Researcher: The target is a spore coat protein from Clostridia.

Target sequence: MANNQQTFNPNATFNWDTEAGAPQIDTKNLGIIQDQMHHEALAYKKCCMFTEWFTEQPLKDLSNRAAQHHKQHFDALMNYLNSHQ

Starting minibinder sequence: MSLEELIEGLRRLEKRKPDVLAKLVEILTSSSSSSEEMVEEFKKLLEEVKSELTEEEIKVIVEIFKLFSEEN

Computed backbone of the complex, before any changes:
């Protein structure tokens, strides 16, 4: 069976273009998860900016590791949404 | 202060007080803190470290906090 997998796209998130495969999650829980995904994406962007701005390797490494953790958290939330159709 | 001055100050601070910057980054890049919690954590950091910093370094930290906290 084909999975309707969502890639990160603000319009897709806003519209939930996968109405045929929409998650079986009530509206309150969906809002909480989408809000958390927004915070993870914002944190990722901030970490990437710090990684670019720092010149000393310890702080660049710290920022880069934090960026990767936020991306992993974002991806985990997206996978949860996709698995609860 | 100009963005160039801010970045230069940040780079001087990362060489002198990298631990303070690590704490600041943790506060600003939290995905679980509200805007109010982020402000409170920043105030606590400033109280903890202000005696170790010059006035210019404090200004840099405050400007960085303002710049990055506005995205929340």
């Amino acid at each position: 069976m084909a999975n309707n997998q969502q890639t990160f796209n603000p319009n897709a998130t806003f519209n939930w273009d996968t109405e045929a495969g929409a998650p079986q999650i009530d509206t309150k829980n969906l809002g909480i998860i989408q809000d958390q995904m927004h915070h993870e994406a914002l944190a990722y962007k901030k970490c990437c900016m710090f990684t670019e701005w720092f010149t000393e390797q310890p702080l660049k490494d710290l920022s880069n590791r934090a960026a990767q953790h936020h991306k992993q958290h974002f991806d985990a939330l997206m996978n949860y949404l996709n698995s609860h159709q | 202060m100009s963005l160039e001055e801010l970045i230069e100050g940040l780079r001087r601070l990362e060489k002198r007080k990298p631990d303070v910057l690590a704490k600041l980054v943790e506060i600003l890049t939290s995905s679980s803190s509200s805007s109010e919690e982020m402000v409170e954590e920043f105030k606590k950091l400033l109280e903890e470290v202000k005696s170790e910093l010059t006035e210019e370094e404090i200004k840099v930290i405050v400007e960085i906090f303002k710049l990055f906290s506005e995205e929340n």

Modeller: Every structure here is a computed model of binder and target, and every outcome is a prediction from those models rather than a measurement.

Researcher: The first trial is Leu67Phe, in the binder's fourth helix. What happens?

Modeller: It is predicted to bind far better and becomes the working design. Leucine rests against the target's Trp53, while phenylalanine keeps that contact and also reaches Met49. Elsewhere, binder Leu10 gains contact with target Phe50. The larger, flat ring probably covers this hydrophobic patch more fully.

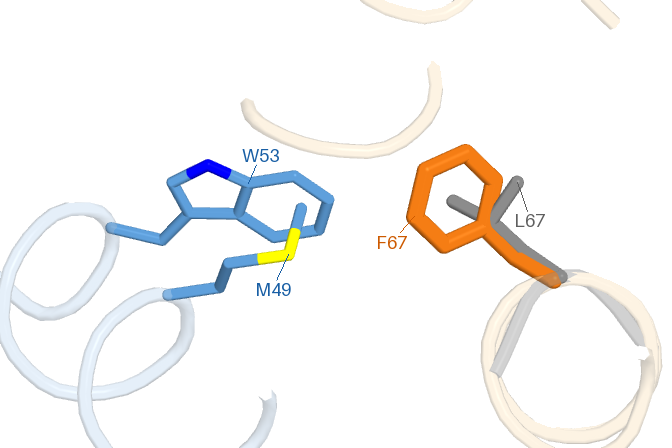
Leu67Phe, with the old side chain in gray, the new one in orange, and target Met49 and Trp53 in blue. Throughout, dashed lines are the polar contacts of just the one model drawn; only those that persist from model to model count as bonds in the text.

Researcher: What about Thr29Ser, in the second helix?

Modeller: That ranks far worse, so threonine stays. Thr29 lies against target Lys46, Cys47 and Phe50, and its backbone hydrogen-bonds to His70. Serine only grazes the target's Ala66 and His70. It keeps the hydroxyl but lacks threonine's methyl group, which suggests that this small nonpolar branch helps seat the helix.

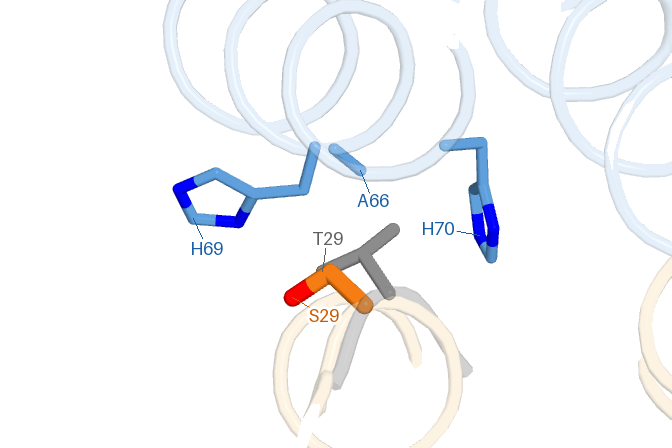
Thr29Ser near target Ala66, His69 and His70, with the earlier binder overlaid on the new pose.

Researcher: How does Glu14Leu fare, in the first helix?

Modeller: It is predicted to weaken binding greatly and is dropped. Glu14 lies along target Phe54, Thr55, Glu56 and Leu59, hydrogen-bonding to the backbone of Thr55 and Glu56 and to the Thr55 side chain. The variant cannot be placed reliably on the target, plausibly because a leucine side chain can form none of those bonds.

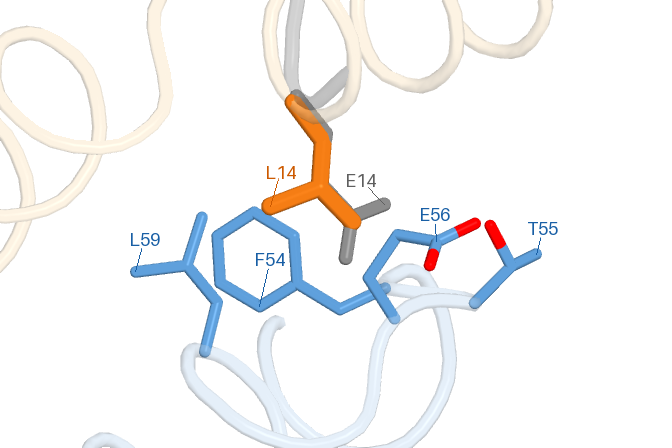
Glu14Leu overlaid on the earlier pose, beside target Phe54, Thr55, Glu56 and Leu59.

Researcher: And Leu21Phe, in the second helix?

Modeller: This is a much poorer predicted binder, and leucine is kept. In the working design, Leu21 touches target Phe54 and Leu59. Phenylalanine is also hydrophobic, but its rigid ring may not suit the space. No dependable complex emerges, so that remains an inference.

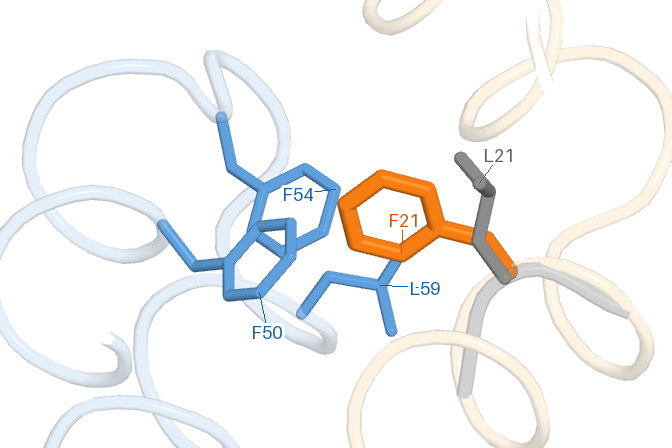
Leu21Phe superimposed on the earlier pose, with target Phe50, Phe54 and Leu59.

Researcher: What does Glu14Asp do?

Modeller: It ranks far below the working design, so Glu14 remains. The variant's position on the target is uncertain. Aspartate keeps the negative charge but is one methylene shorter, and may fall short of the hydrogen bonds to target Thr55 and Glu56. Taken with the leucine result, this suggests that both reach and polar chemistry matter.

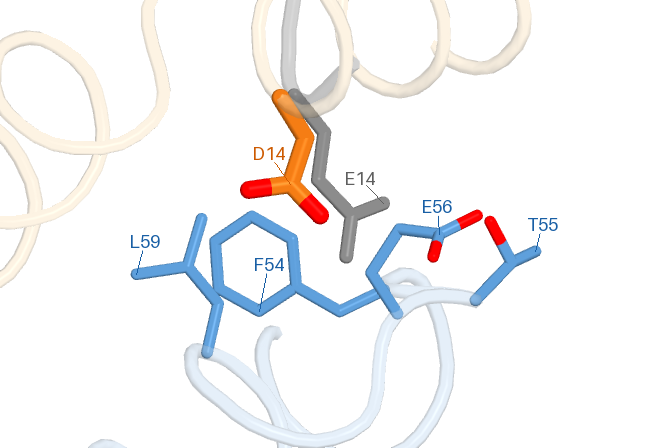
Glu14Asp set onto the earlier pose, alongside target Phe54, Thr55, Glu56 and Leu59.

Researcher: How does Ala22Leu compare, in the second helix?

Modeller: Predicted binding is about the same, and the replacement is not carried forward. Alanine just brushes target Leu59 and Leu62, whereas leucine settles against both. However, binder Lys15, Leu21 and Val25 lose their respective contacts with target Glu56, Leu59 and Phe54, and binder Glu14 comes near the like charge of Glu56. The gains and losses may cancel.

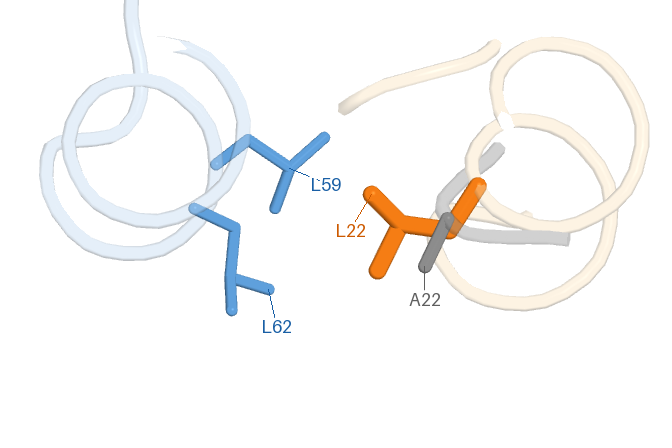
Ala22Leu with target Leu59 and Leu62.

Researcher: What comes of Phe68Tyr, in the fourth helix?

Modeller: It is predicted to bind far worse and is set aside. Phe68 nestles among target Lys46, Met49, Phe50 and Trp53, with its backbone hydrogen-bonded to Lys46. Tyrosine adds only a hydroxyl, yet yields no trustworthy arrangement of the complex. Burying a polar group in these largely nonpolar surroundings may be costly.

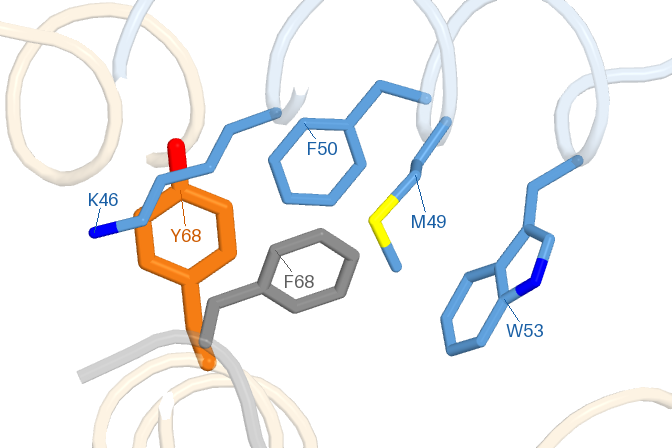
Phe68Tyr among target Lys46, Met49, Phe50 and Trp53.

Researcher: What is the result for Leu10Ile, in the first helix?

Modeller: It ranks about level with the working design, which keeps leucine. Leu10 meets target Phe50, Trp53 and Phe54. Isoleucine holds on to Trp53 and Phe54 but loses Phe50, and binder Leu21 also parts from Phe54. A hydrophobic side chain of equal size seems to cover enough of this aromatic surface despite its different branching.

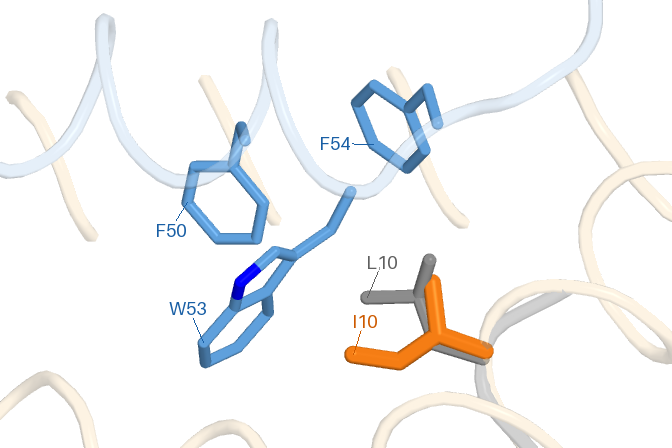
Leu10Ile beside target Phe50, Trp53 and Phe54.

Researcher: And the same exchange in the second helix, Leu21Ile?

Modeller: Here it is predicted to weaken binding sharply, so Leu21 stays. Leucine's contacts with target Phe54 and Leu59 give way to a complex too uncertain to interpret. Since size and hydrophobicity hardly change, shape is a likely cause: isoleucine branches closer to the backbone and is also somewhat less favorable in a helix.

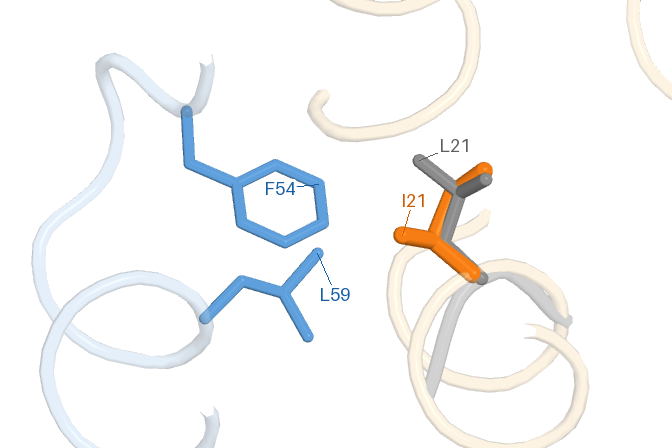
Leu21Ile overlaid on the earlier pose, with target Phe54 and Leu59.

Researcher: Where does Glu14Ile rank?

Modeller: Far worse, and the working design is unchanged. There is no reliable placement from which to read new contacts. Like leucine, isoleucine has no side-chain atoms that can hydrogen-bond to target Thr55 and Glu56, which fits the idea that this loop needs a polar partner of glutamate's length.

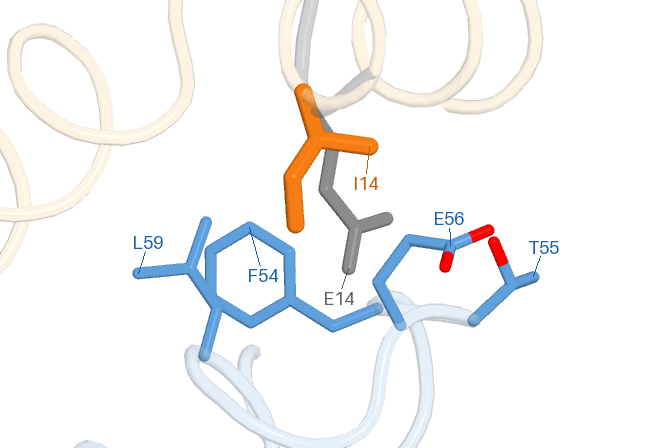
Glu14Ile placed on the earlier pose, near target Phe54, Thr55, Glu56 and Leu59.

Researcher: How does the trial of Ile64Trp turn out, in the fourth helix?

Modeller: It gives a far poorer predicted binder and is not kept. Isoleucine touches target Phe50, and tryptophan reaches both Phe50 and Phe54. Meanwhile, binder Leu10 loses both of those rings and binder Leu21 loses Phe54. The bulky indole appears to make its extra contact by displacing its neighbors.

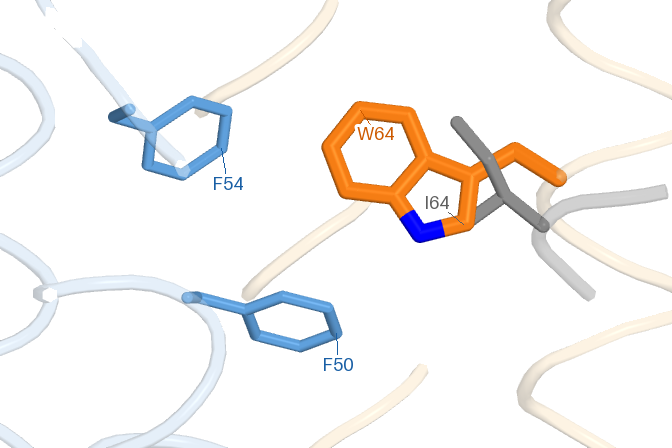
Ile64Trp with target Phe50 and Phe54.

Researcher: What happens with Leu21Arg?

Modeller: It is predicted to bind much worse, and leucine is retained. Arginine brings a long, charged side chain to where leucine meets the target's nonpolar Phe54 and Leu59, and the binder's placement becomes uncertain. Charge may add to the cost, but phenylalanine and isoleucine also rank poorly, so the shared explanation is probably loss of leucine's particular fit.

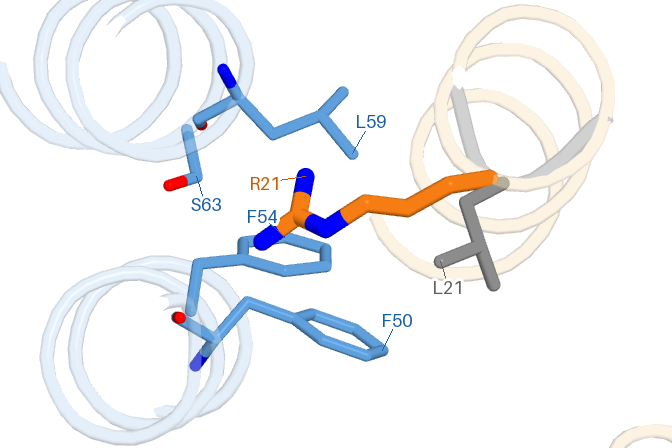
Leu21Arg superimposed on the earlier pose, with target Phe50, Phe54, Leu59 and Ser63.

Researcher: What about Ser31Glu, in the loop after the second helix?

Modeller: That ranks worse, so serine stays. Ser31 sits against target His39 and Glu40, hydrogen-bonds to Glu40, and bonds through its backbone to Gln36. Glutamate touches target Glu40 and His70 but loses those hydrogen bonds. It also puts a negative charge beside Glu40, so repulsion likely replaces a favorable pairing.

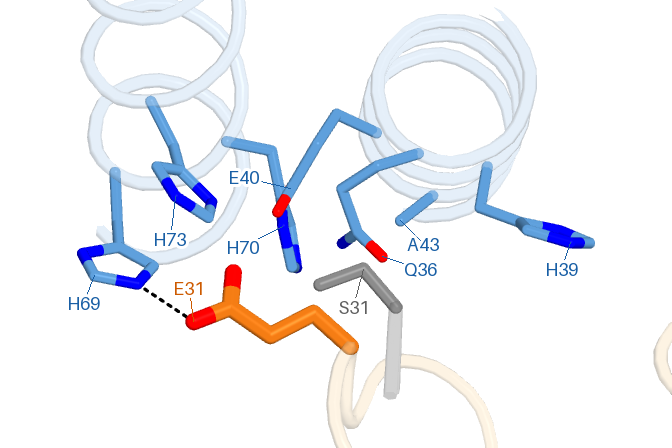
Ser31Glu amid target residues including Gln36, His39, Glu40 and His70.

Researcher: How does Leu28His do, in the second helix?

Modeller: The replacement is predicted to weaken binding greatly and is discarded. Leu28 leans on target Phe50, and its backbone hydrogen-bonds to Lys46. Histidine does neither, making a backbone bond to target His70 instead. Binder Lys15, Thr29 and Ser31 also lose touch with target Glu56, Lys46 and His39, respectively. A more polar ring seems to shift the interface well beyond this position.

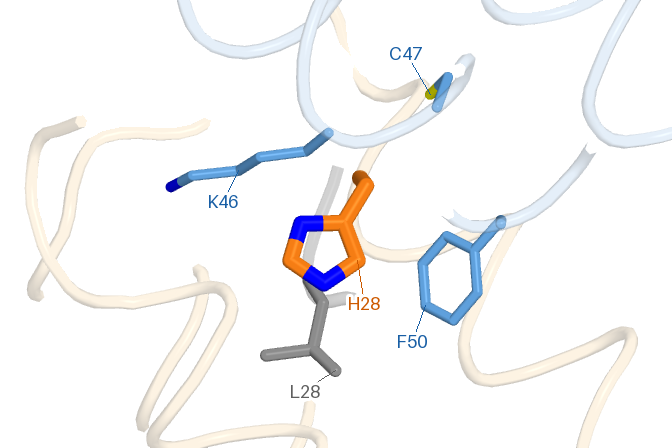
Leu28His near target Lys46, Cys47 and Phe50.

Researcher: And Leu10Pro?

Modeller: It ranks far worse, leaving Leu10 in place. Of leucine's target partners, Phe50, Trp53 and Phe54, proline keeps only Trp53. Binder Leu3 loses Trp53, and binder Ile64 trades Phe50 for Trp53. Binder Glu14 stops resting against target Thr55 and nears the negative Glu56. Proline is smaller than the tolerated isoleucine and lacks a backbone amide hydrogen, so it probably distorts the first helix as well as covering less surface.

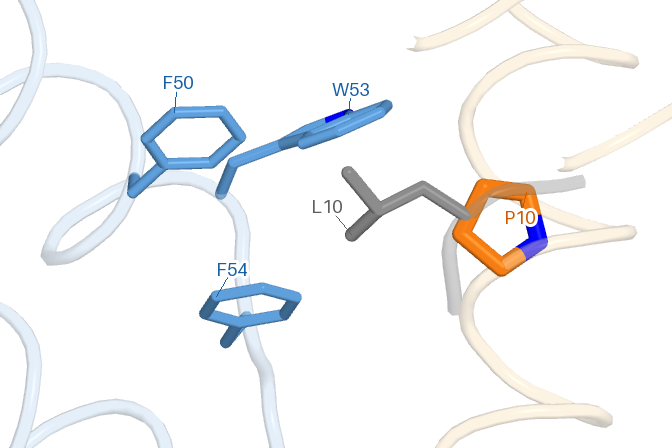
Leu10Pro with target Phe50, Trp53 and Phe54.

Researcher: What is the prediction for Phe68Glu?

Modeller: A much poorer predicted binder, so Phe68 is kept. Glutamate preserves the backbone bond to target Lys46 and the contact with Met49, but gives up the ring's packing against Lys46, Phe50 and Trp53. Binder Leu10 loses target Phe50, binder Phe67 loses Met49, and binder Arg11 no longer bonds to the Trp53 backbone. As with tyrosine, the site appears to prefer a wholly nonpolar ring.

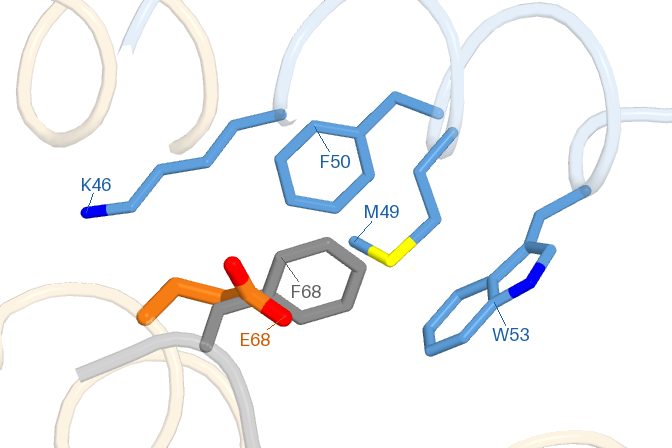
Phe68Glu beside target Lys46, Met49, Phe50 and Trp53.

Researcher: How does Val25Phe fare, in the second helix?

Modeller: It is predicted to strengthen binding and joins Phe67 in the working design. Valine touches target Phe50 and Phe54. Phenylalanine leaves Phe54 but keeps Phe50 and extends to the target's Cys47, Leu62, Ser63 and Ala66. Binder Pro18 loses contact with target Leu59, a cost apparently outweighed by filling a mostly nonpolar space beyond valine's reach.

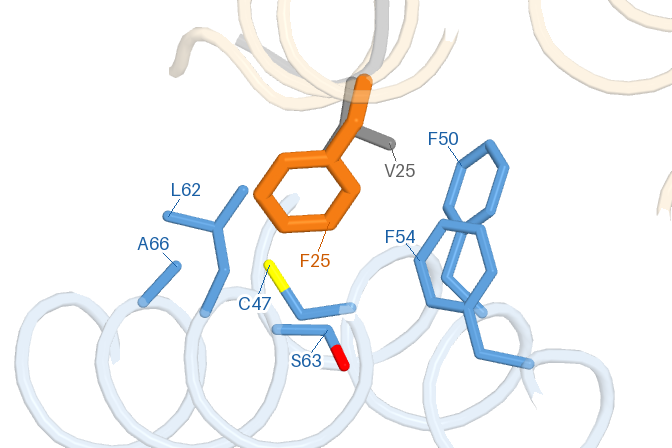
Val25Phe among target Cys47, Phe50, Phe54, Leu62, Ser63 and Ala66.

Researcher: What does Ala22Ile do on that design?

Modeller: Predicted binding is essentially unchanged, so alanine stays. Isoleucine turns alanine's glancing contact with target Leu59 and Leu62 into closer packing, while binder Lys15 loses target Glu56 and binder Leu21 loses Leu59. As with leucine here, added bulk seems merely to redistribute contacts.

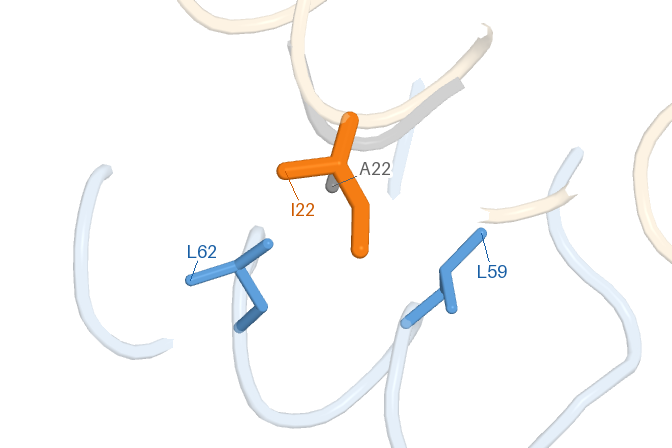
Ala22Ile with target Leu59 and Leu62.

Researcher: Which design is best overall?

Modeller: The one carrying Val25Phe/Leu67Phe. It is predicted to bind far better than the starting design, and its interface is modeled with confidence.

Its sequence: MSLEELIEGLRRLEKRKPDVLAKLFEILTSSSSSSEEMVEEFKKLLEEVKSELTEEEIKVIVEIFKFFSEEN

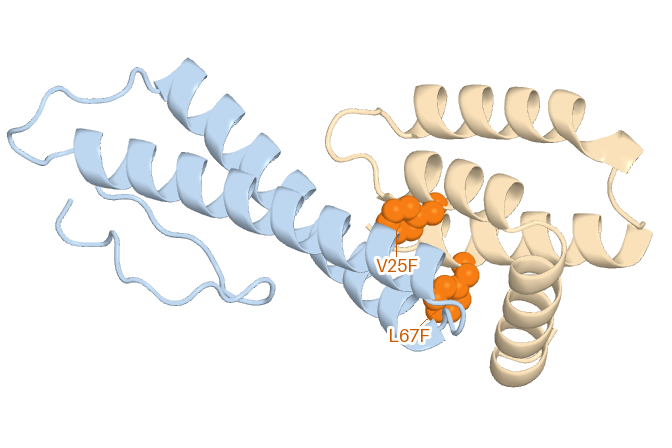
The whole final complex, with the target in pale blue, the binder in pale orange and the Val25Phe/Leu67Phe side chains as orange spheres.

Researcher: What does this target want from a binder?

Modeller: The predictions favor hydrophobic cover for the target's Met49, Phe50, Trp53 and Phe54, extending toward Leu62 and Ala66. On the binder, that means phenylalanine at 25, 67 and 68, leucine at 21 and 28, isoleucine at 64, and leucine or isoleucine at 10. Position 22 tolerates larger aliphatic side chains without benefit.

They also favor well-matched polar residues around that patch: binder Glu14 to hydrogen-bond with the target's Thr55 and Glu56 loop, binder Thr29 with its methyl group, and binder Ser31 as a small partner for target Glu40.

They argue against shortening binder Glu14 or making it nonpolar, reshaping Leu21, trimming Thr29 to serine, adding polarity at 28 or 68, placing a negative charge at 31, or putting proline at 10. Extra bulk is favored where it reaches more target surface with little disturbance, as at 25 and 67, and disfavored where it seems to displace neighbors from the aromatic patch, as with tryptophan at 64.